# Side-chain replacements in a minibinder against a Streptomyces cupin

The target is a cupin domain-containing protein from an unclassified Streptomyces, possibly just one domain of it: MNAPRQPLIVHAEQAERIDFPHGGGFRLLADASDTGAAVGANRFTLPRGATGAPAHHHARSTEVFYVLDGSARFTLDDRTTTVAAGGLVCIPPGHVHAFGASPAATADLLVLLTPAVDRFDYFRTLGRIRHGLDTFAALLPEQDRYDVHFAPADTPQ

The starting binder has 63 residues and three helices: SSEEEYQEFIRLIFQLYRLVMRIKESGGDASDEEEEEVEELDRRAQALLDRNDSMAGALAAFV

The binder's first two helices meet a hydrophobic patch around target F136, A137 and L140. Its third helix and tail reach target P47, A53, Y122 and F150. All structures and binding outcomes here come from computation, not experiment.

## Trial 1: R18Q and D42Q

Binder R18 grazes target P156. Binder D42 rests against target T135 and F136 and hydrogen-bonds to the backbone of F136 and A137.

The variant ranks worse than the starting design. Q18 makes no lasting contact, and Q42 keeps only T135. A carboxylate suits the exposed backbone NH groups at the start of a helix, so losing D42 is the likelier cause.

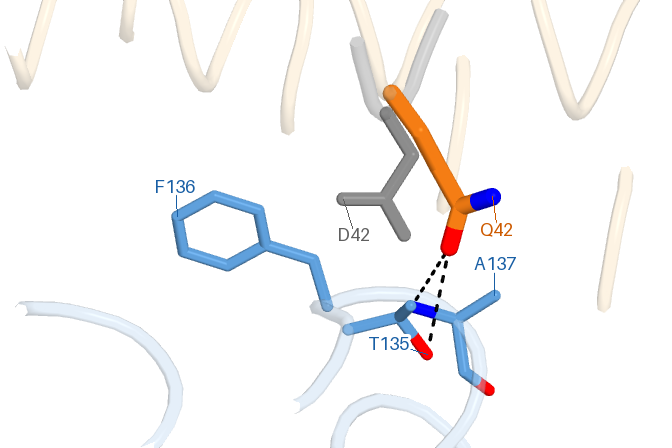
D42Q beside target T135, F136 and A137, with the old side chain gray, the new one orange and target residues blue. Only one of the repeated predictions is pictured each time, with dashes for its possible hydrogen bonds; a bond that most other predictions lack is treated as absent in the text.

## Trial 2: M21I and F62H

Binder M21 lies against target P141. Binder F62 contacts target Y122, L126 and F150, and its backbone hydrogen-bonds to Y122.

Computed binding goes down. Both new residues only brush the target. Histidine is probably too polar for this hydrophobic pocket, though the shorter I21 may contribute.

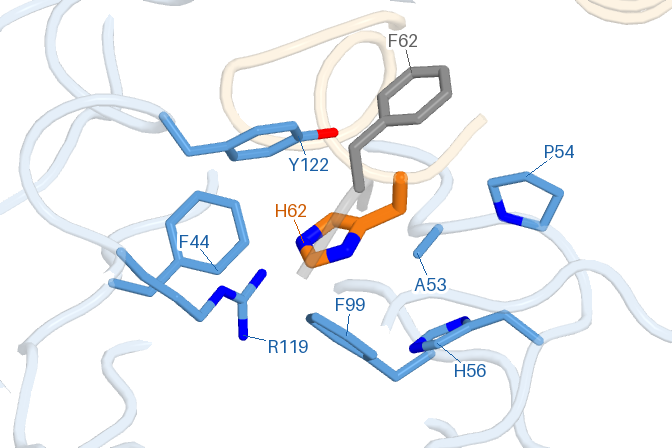
F62H among target residues including H56, F99 and Y122.

## Trial 3: D42M and M55A

Binder D42 holds the target backbone at F136 and A137, while binder M55 skims target T51.

This pair ranks far worse, and its placement on the target is too uncertain to read contacts from. Methionine cannot reproduce aspartate's hydrogen bonds, a plausible cause, though M55A is not ruled out.

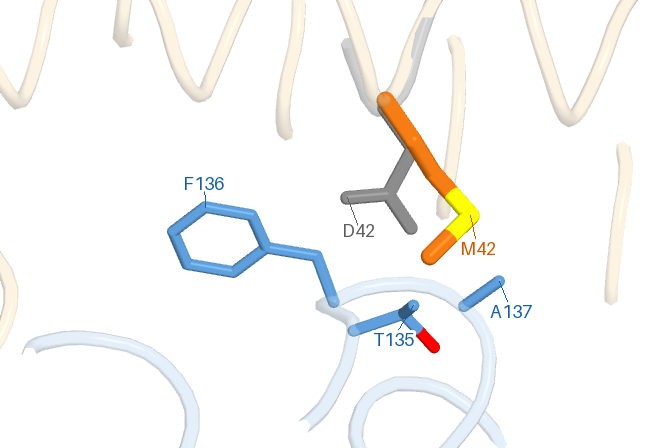
D42M, laid onto the earlier design's pose, near target T135, F136 and A137.

## Trial 4: F14I and D53P

Binder F14 leans on target F150, and binder D53 sits at the edge of target H22.

The ranking is about the same. I14 loses touch with the target, while P53 settles against H22. Either the changes offset each other or neither matters much.

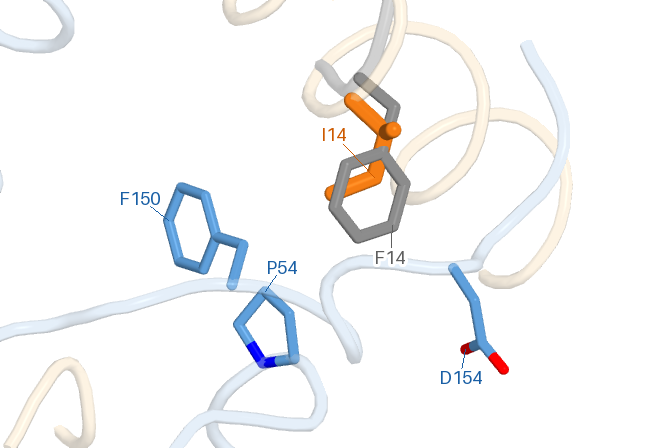
F14I near target P54, F150 and D154.

## Trial 5: S54D

Binder S54 forms a backbone-to-backbone hydrogen bond with target T51.

Computed binding holds level. D54 keeps the bond, which needs no particular side chain.

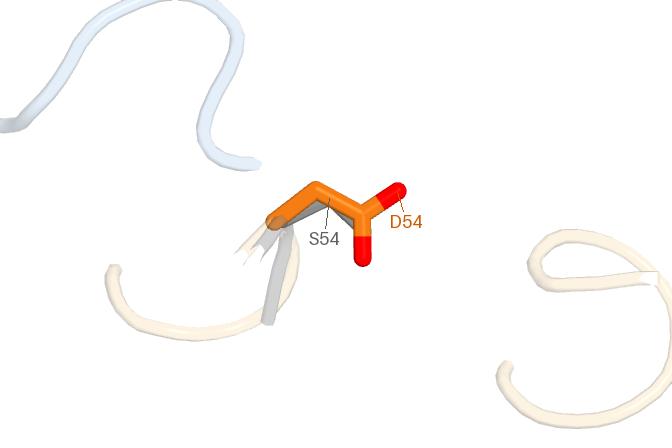
S54D, with no target residue close enough to draw.

## Trial 6: F14N

Binder F14, the ring against target F150, is now replaced alone.

Predicted binding is essentially unchanged. N14 only grazes target F150 and P152, suggesting that the ring adds little. The starting design remains the current lead.

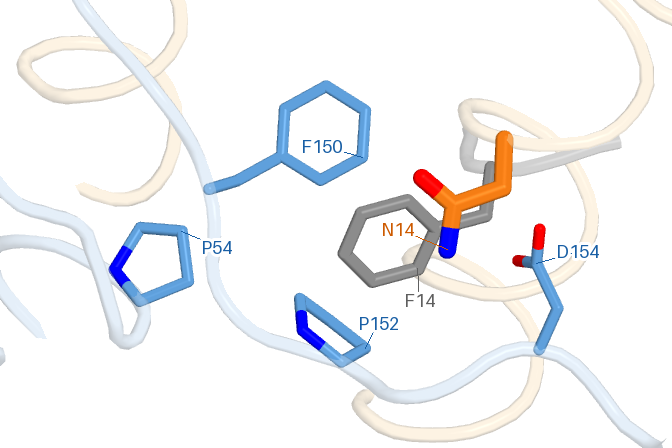
F14N near target P54, F150, P152 and D154.

## Trial 7: Y6R and A56E

Binder Y6 rests on target T51, and binder A56 on target P47.

The variant is predicted to bind more tightly and becomes the current lead, carrying both replacements forward. R6 lies along target T51 and G52. E56 keeps P47, reaches target F20 and forms a salt bridge with target R130. That charge pairing is an appealing explanation, but this trial cannot separate the replacements.

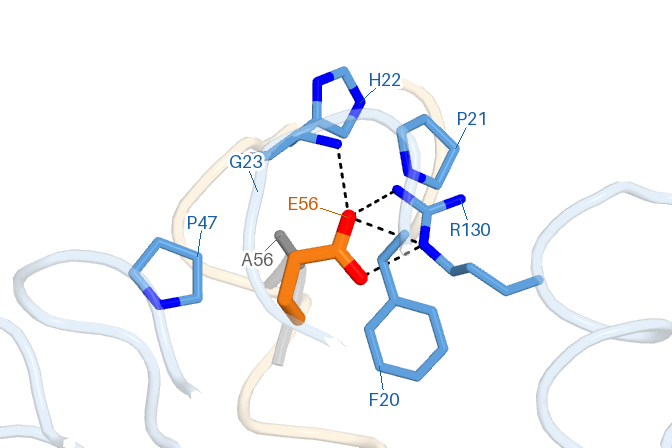
A56E among target residues including F20, H22, P47 and R130.

## Trial 8: A61M

In the current lead, binder A61 touches target A53 and P54, and its backbone hydrogen-bonds to target H56.

Computed binding goes up, so M61 joins R6 and E56 in the current lead. Methionine gives up A53 and the H56 bond but spans target P54 and F150. Its long, flexible side chain probably covers hydrophobic surface beyond alanine's reach.

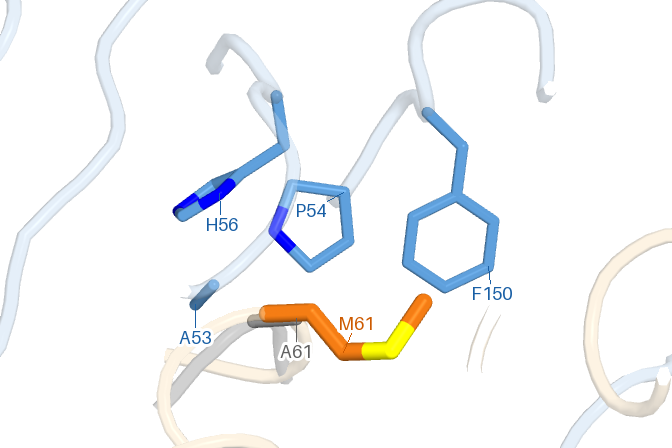
A61M beside target A53, P54, H56 and F150.

## Trial 9: F62R

Binder F62 now nestles among target Y122, L126, F136, L139, L140 and F150, with backbone hydrogen bonds to R119 and Y122.

The replacement ranks far worse. R62 finds no stable contact, likely because burying a charge among these hydrophobic residues is costly.

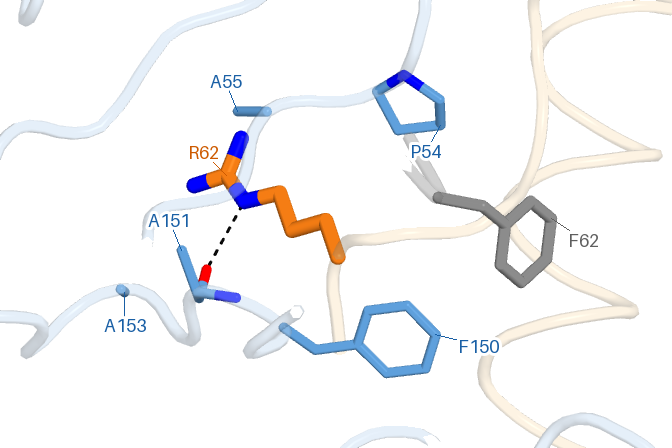
F62R, with the old binder laid onto the new pose, near target P54, F150 and A151.

## Trial 10: I10F and F14I

Binder I10 and F14 both contact target P54, and F14 also meets target F150.

The pair ranks about level with the current lead, which stays. F10 only brushes target P54 and A55, while I14 keeps F150. This stretch of helix 1 seems tolerant of different shapes.

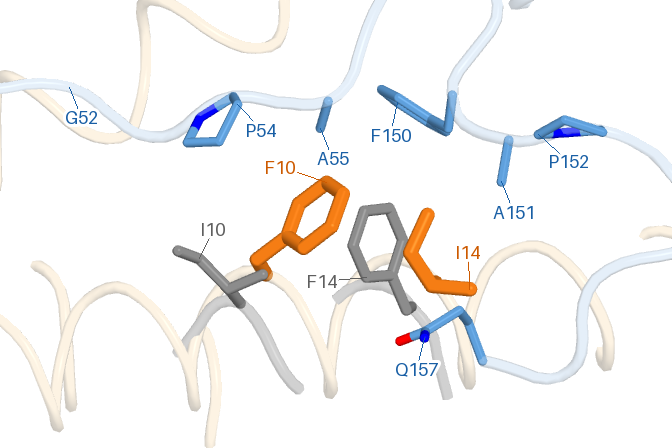
I10F and F14I near target residues including P54, A55 and F150.

## Trial 11: F62V

Binder F62 fills the pocket lined by target Y122, L126 and their neighbors.

Computed binding drops sharply. V62 retains only target F150, and the backbone hydrogen bonds disappear. Alongside histidine and arginine, this suggests that the pocket needs both bulk and hydrophobicity.

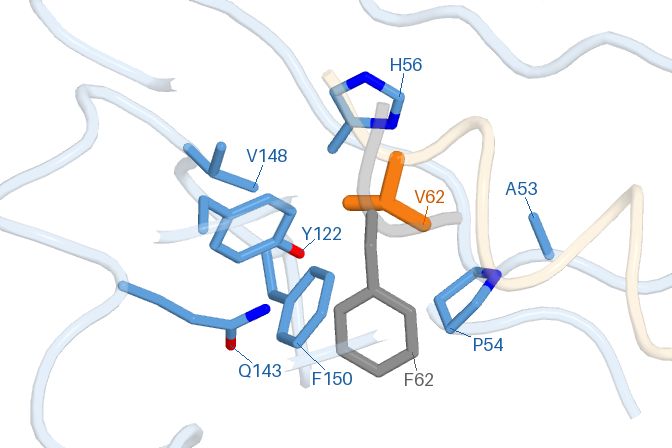
F62V among target residues including Y122, V148 and F150.

## Trial 12: L16F

Binder L16 sits against target F136, A137 and L140.

The variant is predicted to bind more weakly. F16 touches the same residues, but binder V20 loses target A137, and binder D42 loses both its packing against F136 and its hydrogen bond to A137. The larger ring may push its neighbors off the target.

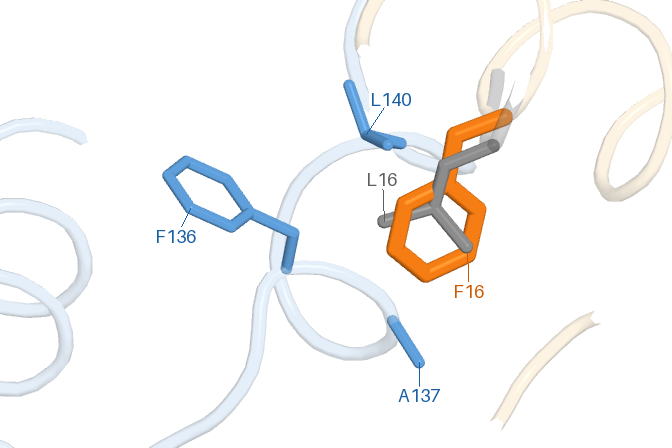
L16F against target F136, A137 and L140.

## Trial 13: R6L

Binder R6 hydrogen-bonds to the backbone of target T51.

The ranking hardly moves, and R6 stays in the current lead. L6 merely skims target T51 and G52, so the bond appears dispensable. This hints that A56E supplied the gain in trial 7.

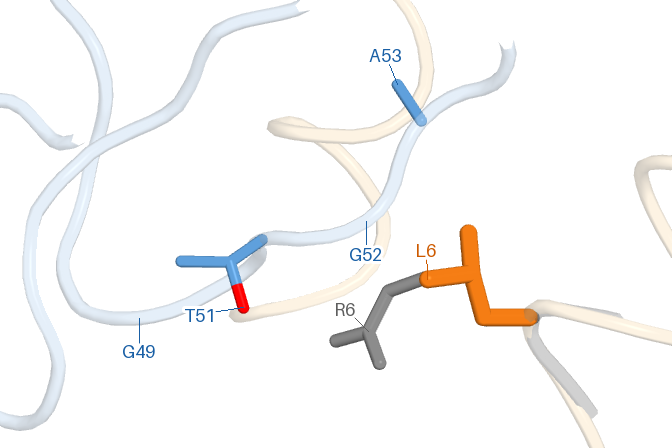
R6L near target G49, T51, G52 and A53.

## Trial 14: S54P

In the current lead, binder S54 lightly brushes target G49, A50 and T51.

Proline ranks far worse. The binder shifts, its P54 has no persistent contact, and binder I10 and F14 come away from target P54. Since aspartate was tolerated earlier, proline's rigid backbone and missing NH may be distorting helix 3.

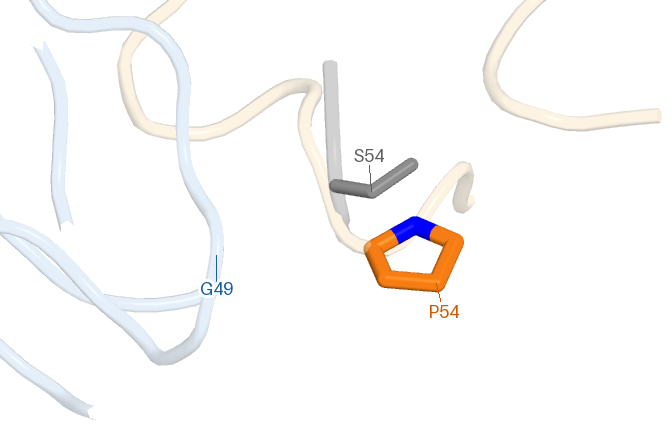
S54P near target G49.

## Trial 15: E56Y

Binder E56 contacts target F20, H22 and P47, hydrogen-bonds to the H22 backbone and forms a salt bridge with target R130.

Computed binding falls. Y56 keeps H22 and P47 and even hydrogen-bonds to R130, but loses F20. A neutral hydroxyl seems a poor substitute for the negative charge.

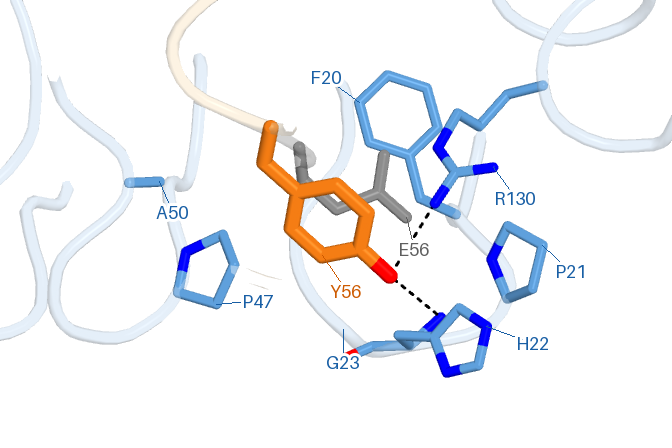
E56Y among target residues including F20, H22, P47 and R130.

## Trial 16: E56F

The replacement again removes binder E56, the partner of target H22 and R130.

It ranks lower than the current lead. F56 leaves those residues and only grazes target T51 and G52. Both aromatic replacements are consistent with a preference for an acid here.

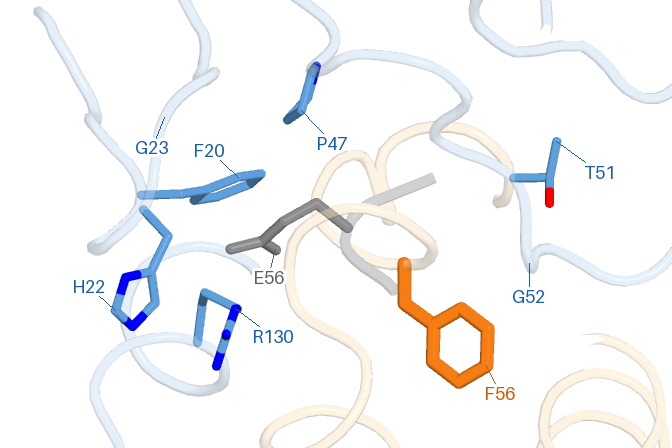
E56F near target residues including H22, T51, G52 and R130.

## The final design

The best design overall is the lead from trial 8, carrying Y6R, A56E and A61M: SSEEERQEFIRLIFQLYRLVMRIKESGGDASDEEEEEVEELDRRAQALLDRNDSMEGALAMFV

It ranks far better than the start, and its interface is predicted with confidence.

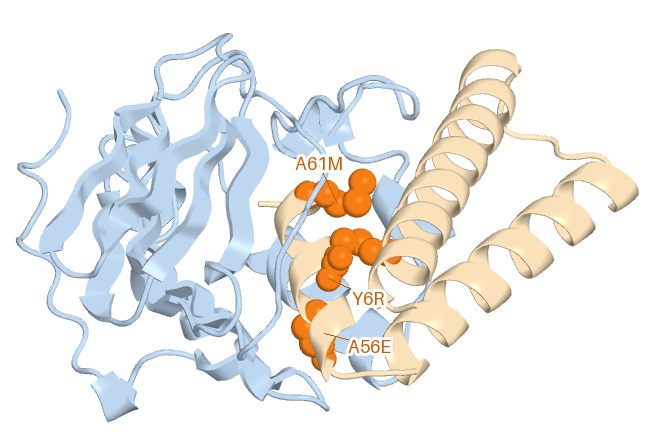
The final complex, with the target pale blue, the binder pale orange and side chains that differ from the start as orange spheres.

## What this target wants from a binder

The predictions favor a hydrophobic center flanked by acidic side chains. Binder position 62 does best with phenylalanine in the pocket around target Y122, L126 and F150, and position 61 with methionine across target P54 and F150. At position 16, leucine suits target F136, A137 and L140.

Among the acids, glutamate is favored at binder position 56, facing target R130. Aspartate at 42, meeting the target backbone at F136 and A137, looks worth keeping, though it was only replaced alongside other residues. Binder positions 6, 10 and 14 appear more forgiving.

The predictions argue against small, polar or charged residues at binder position 62, aromatic rings at 16 or 56, and proline at 54.